User: The target is a domain-containing protein annotated as a HicB-like antitoxin of a toxin-antitoxin system, and the binder is an antibody Fv. Where do they meet?

Target: MRSIKIVVEKHPEGYTAYPLGIQGVVVGEGDTYEEALNDVRSAIQFHIETFGIGVLESEILEAFVAEASI

Starting design: VH: QITLKESGPTLVKPTQTLTLTCTFSGFSLDTSYEVFSWIRQPPGKALEWLASINEYGFLANNPSLKSRLTVTKDTSKNQVVLTMTNMDPVDTATYYCARIAREKRSTGRVEVWGQGTLVTVSS VL: DIQMTQSPSSLSTSVGDRVTITCRASQGISNFLAWYQQKPGKAPKLLIYAASNLESGVASRFSGSGSGTDFTFTISSLQPEDVATYFCQQNYDTSPTFGQGTKLEIK

Predicted structure:
Amino acid sequence: MRSIKIVVEKHPEGYTAYPLGIQGVVVGEGDTYEEALNDVRSAIQFHIETFGIGVLESEILEAFVAEASI
Amino acid sequence: QITLKESGPTLVKPTQTLTLTCTFSGFSLDTSYEVFSWIRQPPGKALEWLASINEYGFLANNPSLKSRLTVTKDTSKNQVVLTMTNMDPVDTATYYCARIAREKRSTGRVEVWGQGTLVTVSS
Amino acid sequence: DIQMTQSPSSLSTSVGDRVTITCRASQGISNFLAWYQQKPGKAPKLLIYAASNLESGVASRFSGSGSGTDFTFTISSLQPEDVATYFCQQNYDTSPTFGQGTKLEIK
């Protein structure tokens, strides 16, 4: 299985994590970075087991976070 | 503990549209991921998967039936609804809903099926 | 679609006997294989997931093994309440498929 890029966001109430390059919505949560990451890994595994390996999209080579004023 | 119950008509005429509702109840806090599925079993035959929907609305349908199926989830009513158009006698089967979930803060996996409802398609 | 070929189609044996049922996938499915029990008039019950993991609350006499294309389900010592039809199911791709089942009876 190829590696999957995951974004982990810190919020006032805790951490939220989600994968990039997977069809559908999959979210993990936790009180720490590690908890959210482990939770989303488990959710991704379930998602693949349920909907099959075909939910993996084309591999993302890099991901960047940019800030823009609006 | 989550329980599921299928409800809807037990007799449908050919060409009509079938609507089945799966109602779930019980304790279900802190899930990290859940999927509801519709599966059917013609009398004396193998199970056939129809569709699956996750808690965020991502849907996969059996490709051989895709044009006939609609699945929606109404979280406020604790319901998952299957709609299947243009029913035919070959669609006679027991229809089940099932839930597969992983609880937050647990490695546990839970899979629960409803009791099933027999739908007969006949003139 | 990935076809699941289950063997035997039926089996009749005695209480206390070891029971073995096999399932073969038409292509590699890694360990994405489940085993279900279905008693007459009842919904299927999951026994084994990911080829070898016992579902919570399931008796330890049930076990599964295999990976890739060839999978085995075993009941170490058959009990009267184990009379049922047993199905394998692949969940490797977006179109899960089931074996035709093995009807297990007691002599």

Advisor: The site spans a helical face, including Asp39, Phe46, Glu49 and Phe51, and the neighboring stretch from Gln23 to Asp31. All structures and outcomes here are model predictions, not experimental findings. HC and LC mark the binder's heavy and light chains, and residues without a chain label belong to the target. Numbering is sequential along each chain.

User: What happens with HC arginine 102 to isoleucine, HC arginine 109 to valine and LC threonine 94 to isoleucine?

Advisor: This variant ranks worse than the start. Originally, both arginines lie against Phe46, HC Arg102 hydrogen-bonds to Ser42, and LC Thr94 pairs backbones with Phe51. The variant cannot be placed reliably, so its contacts are unknown.

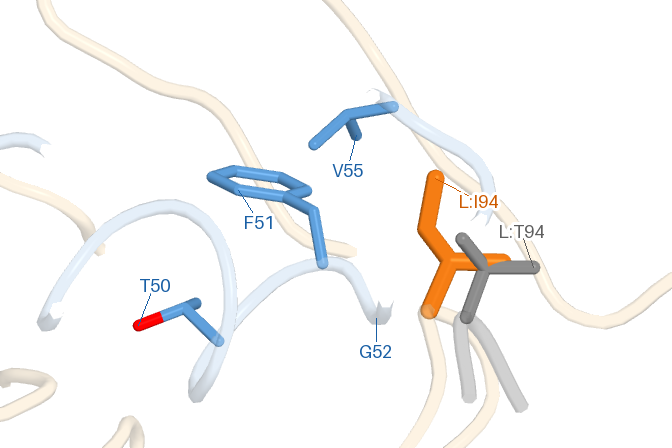
LC threonine 94 to isoleucine, overlaid on the earlier pose near Phe51, with the old side chain gray, the new orange and target residues blue. In every panel, a dashed line is a polar contact in that particular model; the text goes by what most predictions agree on, which may be fewer bonds.

User: And HC serine 32 to arginine with HC valine 35 to threonine?

Advisor: Predicted binding is about the same, so the start remains the current lead. HC Arg32 turns a glancing contact into a salt bridge with Asp39 and a hydrogen bond to Val27's backbone. HC Thr35 still meets Thr50 and Phe51. HC Tyr33 trades His47 for Asp39, possibly offsetting the gains.

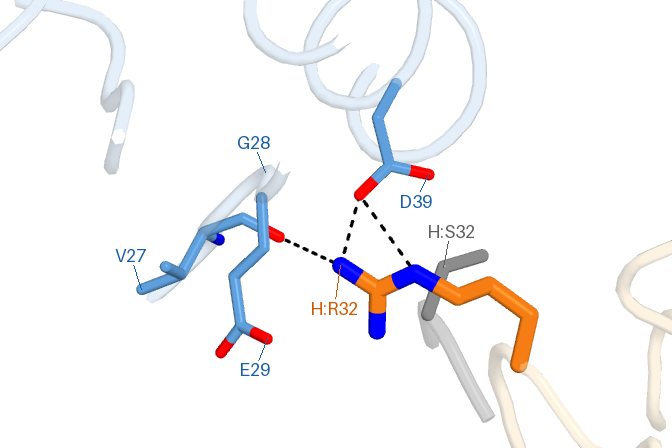
HC serine 32 to arginine, beside Val27 and Asp39.

User: What about HC phenylalanine 58 to tyrosine, HC lysine 104 to tyrosine and LC aspartate 93 to leucine?

Advisor: Together they are expected to reduce affinity. Tyrosine cannot keep HC Lys104's salt bridge to Glu29, but without a dependable structure the cause stays open.

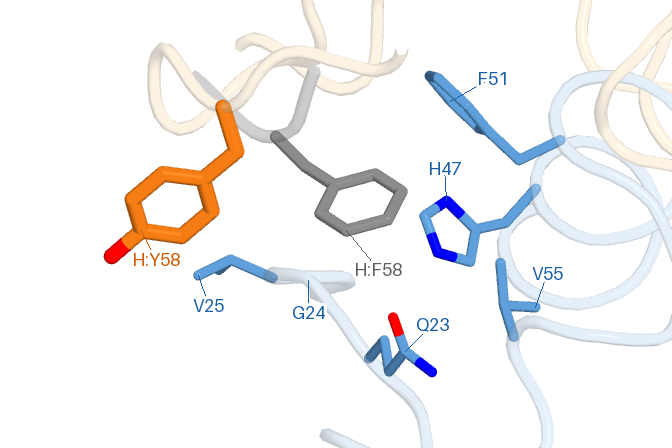
HC phenylalanine 58 to tyrosine, overlaid on the earlier pose near Gln23 and Phe51.

User: HC tyrosine 33 to threonine, HC alanine 60 to glutamate and HC arginine 109 to methionine?

Advisor: The combination ranks lower, and its placement is uncertain. It removes a ring touching Phe46 and His47 and puts a charge where HC Ala60 meets hydrophobic Phe51. Either could be costly.

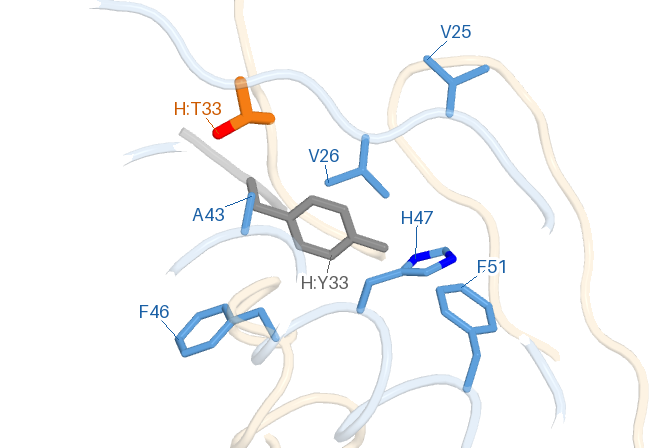
HC tyrosine 33 to threonine, overlaid on the earlier pose near Phe46 and His47.

User: How do HC tyrosine 56 to valine and LC phenylalanine 32 to tyrosine fare?

Advisor: Predicted binding is weaker. HC Tyr56 rests on Val25 and Val27, and LC Phe32 on Glu49. Valine may be too short to replace that tyrosine, though no trustworthy pose confirms it.

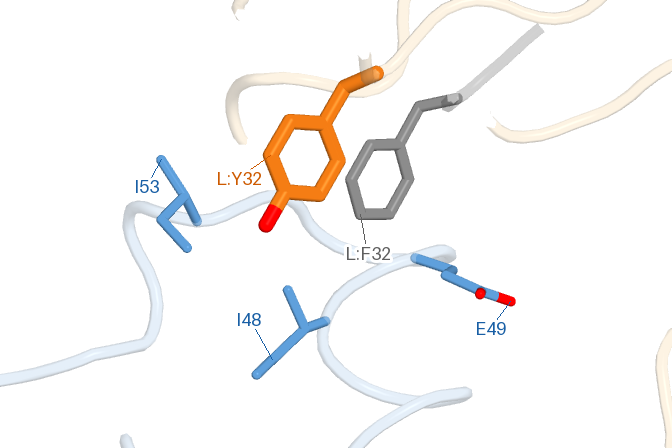
LC phenylalanine 32 to tyrosine, near Ile48, Glu49 and Ile53.

User: And HC asparagine 54 to serine with LC asparagine 91 to arginine?

Advisor: The ranking hardly moves, and neither is kept. HC Ser54 retains Phe51 but loses the hydrogen bond to Val25's backbone, while LC Arg91 only grazes Glu49. New contacts from HC Arg102 to Asp39 and Ala43 may compensate.

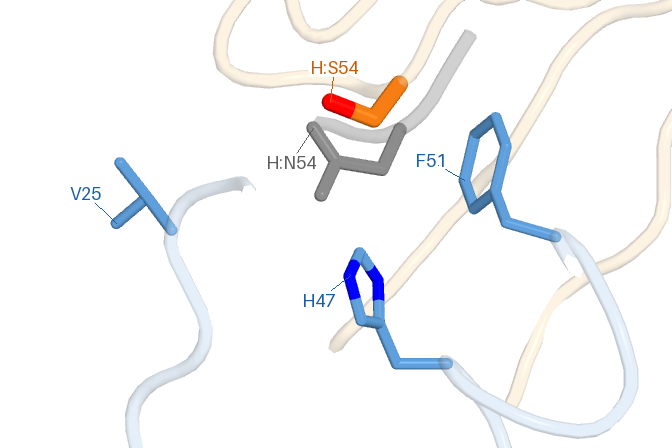
HC asparagine 54 to serine, near Val25 and Phe51.

User: What about HC asparagine 54 to aspartate, HC phenylalanine 58 to tyrosine and LC phenylalanine 32 to tyrosine?

Advisor: This variant ranks better and becomes the current lead. HC Tyr58 keeps a ring against Phe51 and adds a hydrogen bond to Gln23, which its hydroxyl makes possible. LC Tyr32 reaches Ile48 and Ile53 as well as Glu49. HC Asp54 stays on Phe51 without the Val25 bond. Both tyrosines also occur in worse variants, so their companions seem to matter.

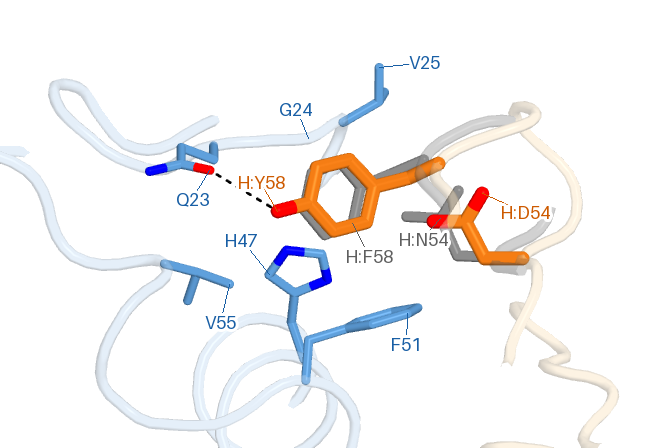
HC phenylalanine 58 to tyrosine and HC asparagine 54 to aspartate, near Gln23, Val25 and Phe51.

User: HC tyrosine 33 to arginine, HC glutamate 103 to aspartate and HC arginine 105 to glycine?

Advisor: That ranks far below the current lead. The binder shifts, and HC Arg33 meets Ala43 instead of Phe46 and His47. HC Gly105 exchanges a salt bridge with Asp31 for a backbone hydrogen bond to Glu49, which HC Asp103 merely brushes. Losing that bridge may unmoor the loop.

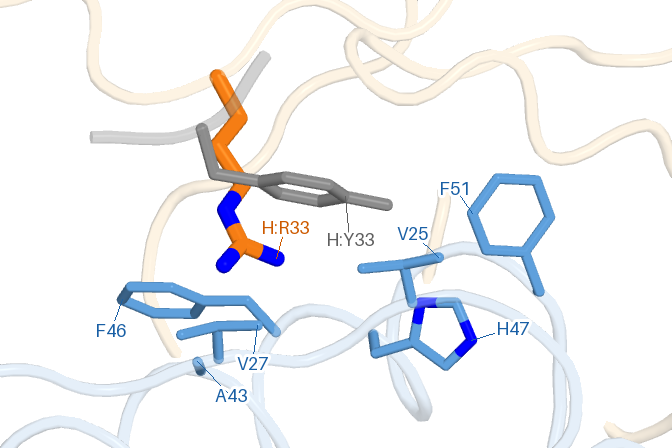
HC tyrosine 33 to arginine, near Ala43, Phe46 and His47.

User: How about HC tyrosine 56 to threonine with HC tyrosine 58 to isoleucine?

Advisor: Predicted binding is much weaker, with no reliable arrangement. The two rings cover Gln23 through Val25, Phe51 and Val55, a surface that smaller branched side chains probably cannot span.

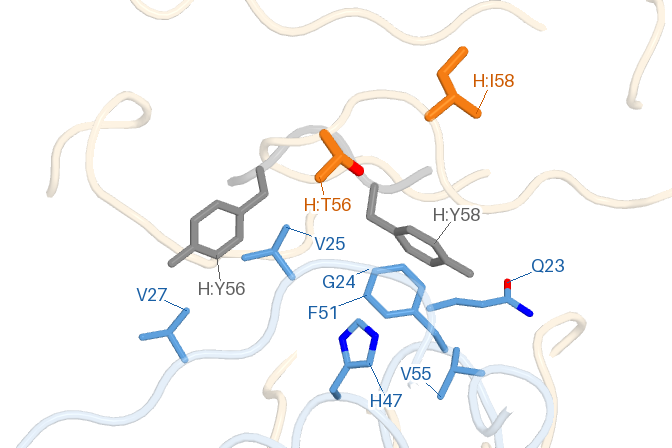
HC tyrosine 58 to isoleucine and HC tyrosine 56 to threonine, overlaid on the earlier pose near Gln23, Val25 and Phe51.

User: And LC tyrosine 49 to serine with LC asparagine 91 to lysine?

Advisor: Expected affinity is essentially unchanged, and the current lead stays. LC Tyr49 has little contact to lose. LC Lys91 still lies against Glu49, though without asparagine's hydrogen bond to its backbone.

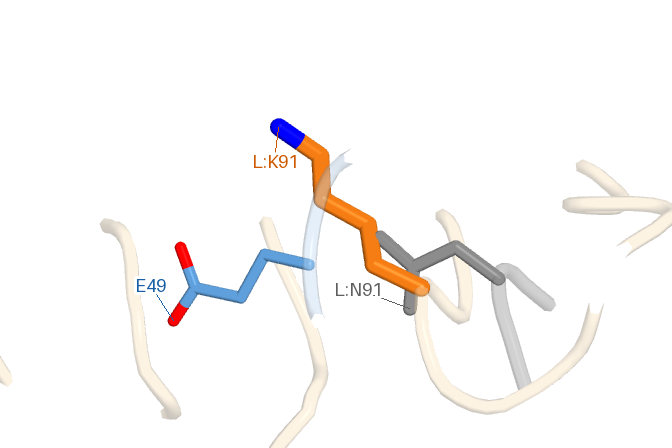
LC asparagine 91 to lysine, beside Glu49.

User: What of HC alanine 101 to serine and HC arginine 102 to lysine?

Advisor: They are expected to hurt greatly. HC Ala101 only skims Phe46, whereas HC Arg102 bonds to Asp39 and Ser42. Lysine keeps the charge but lacks arginine's flat, branched hydrogen-bonding group. That may matter, but the new pose is uncertain.

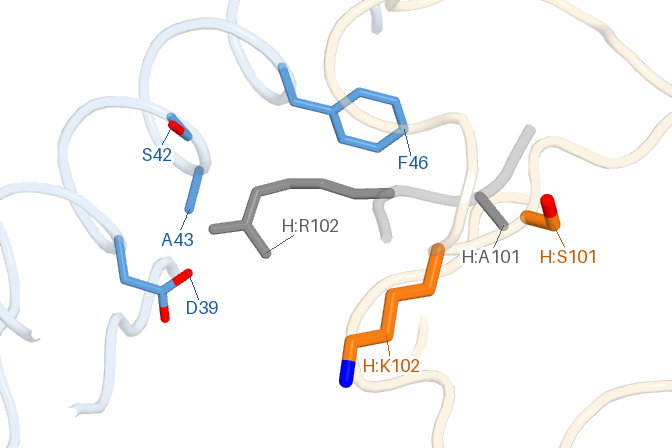
HC arginine 102 to lysine and HC alanine 101 to serine, near Asp39, Ser42 and Phe46.

User: HC tyrosine 33 to arginine, HC serine 52 to threonine and LC threonine 94 to leucine?

Advisor: This set ranks far worse and has no clear placement. HC Ser52 and LC Thr94 both border Phe51, so larger replacements might crowd it.

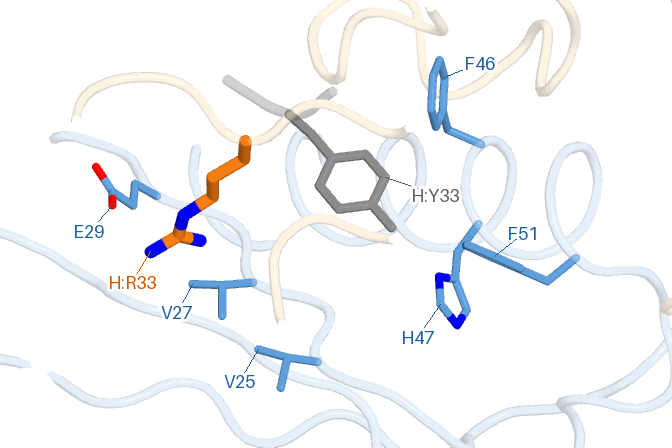
HC tyrosine 33 to arginine, overlaid on the earlier pose near Phe46 and His47.

User: What about HC tyrosine 33 to phenylalanine, HC tyrosine 56 to phenylalanine and HC arginine 109 to tyrosine?

Advisor: They are expected to reduce affinity sharply. The phenylalanines preserve contact with Phe46 and Val25, but the hydrogen bond to His47 disappears. HC Tyr109 leans on Phe46, replacing a salt bridge to Glu49. Aromatic contact apparently does not repay the polar losses.

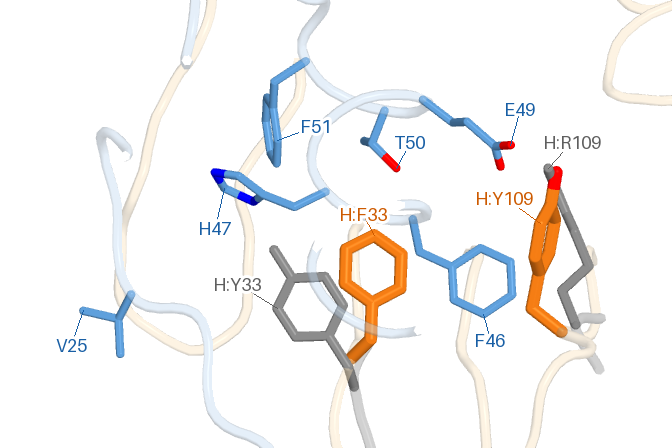
HC tyrosine 33 to phenylalanine and HC arginine 109 to tyrosine, near Phe46, His47 and Glu49.

User: And HC tyrosine 33 to arginine with LC aspartate 93 to glycine?

Advisor: The pair ranks higher and becomes the current lead. HC Arg33 keeps Phe46 but loses the His47 bond, and HC Val35 gains Phe46. LC Gly93, like the aspartate, scarcely meets Phe51 and Gly52. These contacts do not readily explain the gain, though they suggest the His47 bond is dispensable.

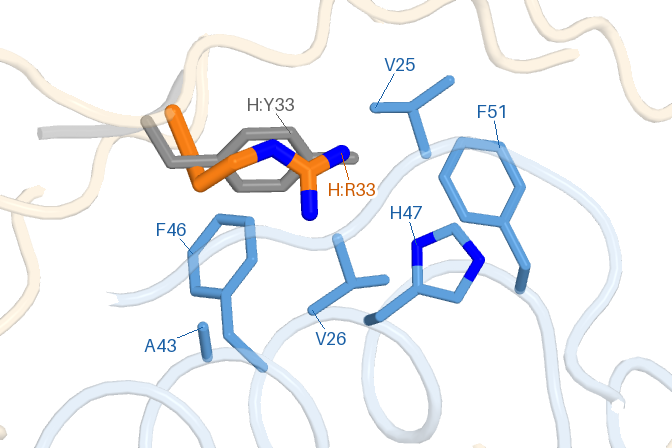
HC tyrosine 33 to arginine, beside Phe46 and His47.

User: HC tyrosine 58 to glutamate, HC alanine 60 to phenylalanine and HC arginine 102 to phenylalanine?

Advisor: Predicted binding is far weaker, and no credible pose emerges. Possible causes include charge and bulk arriving beside Phe51, and phenylalanine's inability to replace HC Arg102's bonds to Asp39 and Ser42.

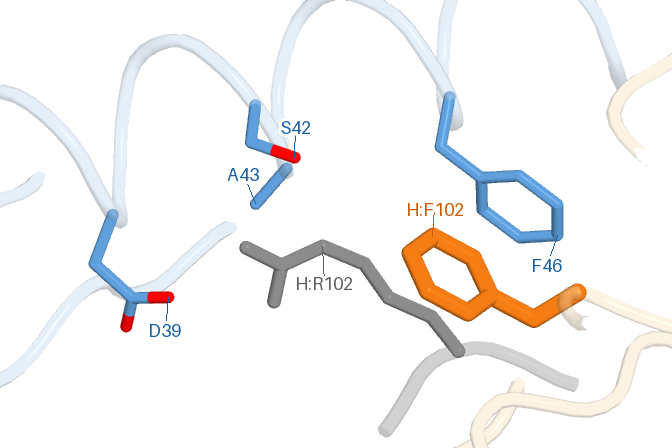
HC arginine 102 to phenylalanine, near Asp39, Ser42 and Phe46.

User: How do HC glutamate 34 to valine and HC arginine 102 to glutamine fare?

Advisor: They are expected to enhance affinity, and both join the current lead. HC Gln102 keeps Ser42 and Phe46 but releases Asp39. HC Arg33 takes over that salt bridge and also reaches Ala43 and Val27's backbone. HC Val34 lightly touches Phe46, where glutamate has no steady contact. Removing that neighboring negative charge may free HC Arg33, but neither mutation is tested alone.

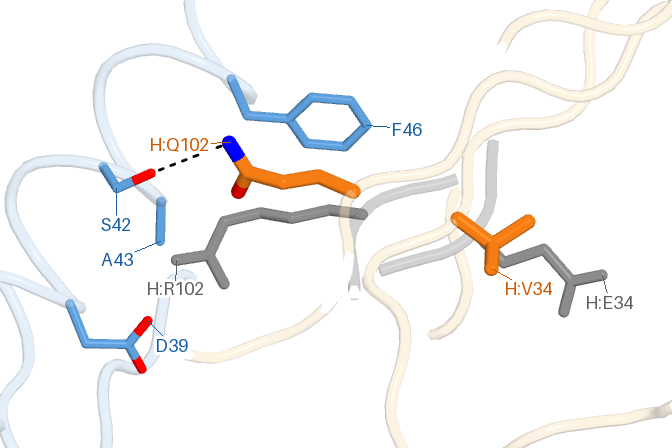
HC arginine 102 to glutamine and HC glutamate 34 to valine, near Asp39, Ser42 and Phe46.

User: What about HC glutamine 102 to arginine, HC arginine 105 to asparagine and LC asparagine 53 to threonine?

Advisor: This variant ranks much lower and cannot be positioned reliably. LC Asn53 has no stable contact, but HC Arg105 lies along Glu29, Gly30 and Asp39 and forms a salt bridge with Asp31. Short, neutral asparagine probably cannot substitute, and HC Arg102 might compete with HC Arg33.

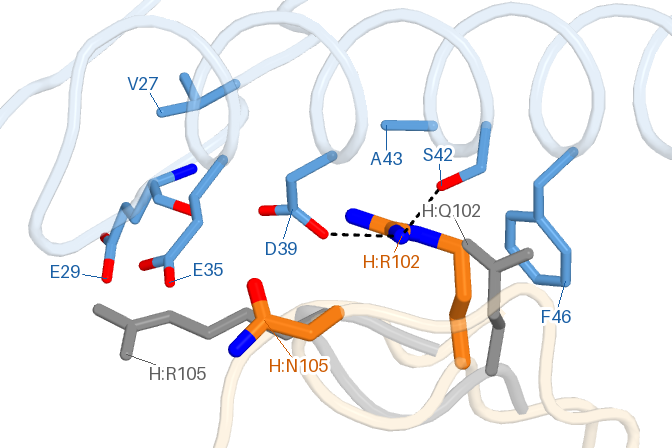
HC glutamine 102 to arginine and HC arginine 105 to asparagine, near Glu29, Asp39 and Ser42.

User: Which design is best overall?

Advisor: It carries HC Arg33, HC Val34, HC Asp54, HC Tyr58, HC Gln102, LC Tyr32 and LC Gly93. It ranks far better than the start, with moderate confidence in its predicted interface.

Final design: VH: QITLKESGPTLVKPTQTLTLTCTFSGFSLDTSRVVFSWIRQPPGKALEWLASIDEYGYLANNPSLKSRLTVTKDTSKNQVVLTMTNMDPVDTATYYCARIAQEKRSTGRVEVWGQGTLVTVSS VL: DIQMTQSPSSLSTSVGDRVTITCRASQGISNYLAWYQQKPGKAPKLLIYAASNLESGVASRFSGSGSGTDFTFTISSLQPEDVATYFCQQNYGTSPTFGQGTKLEIK

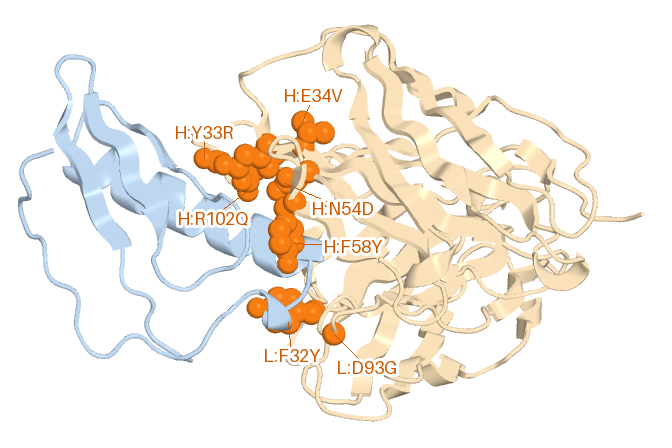
The final complex, with the target pale blue, the binder pale orange and side chains that differ from the start as orange spheres.

User: What does this target want from a binder?

Advisor: The predictions favor arginines at HC 33 and 105 and lysine at HC 104, facing acidic Asp39, Asp31 and Glu29. Alongside HC Arg33 and HC Val34, they favor glutamine at HC 102 as Ser42's hydrogen-bond partner. Hydrophobic HC Val35 and HC Ile100 cover Phe46, while compact residues at HC 52, 54 and 60 surround Phe51. Tyrosines at HC 56 and 58 cover Gln23 through Val25, and those at LC 32 and 92 meet Ile48, Glu49 and Ile53.

Variants rank worse when they shrink the rings at HC 56 or 58, add bulk or charge at HC 60, or remove positive charge at HC 104, 105 or 109. These are the changes to avoid, although each lesson is inferred from mutations made in combination.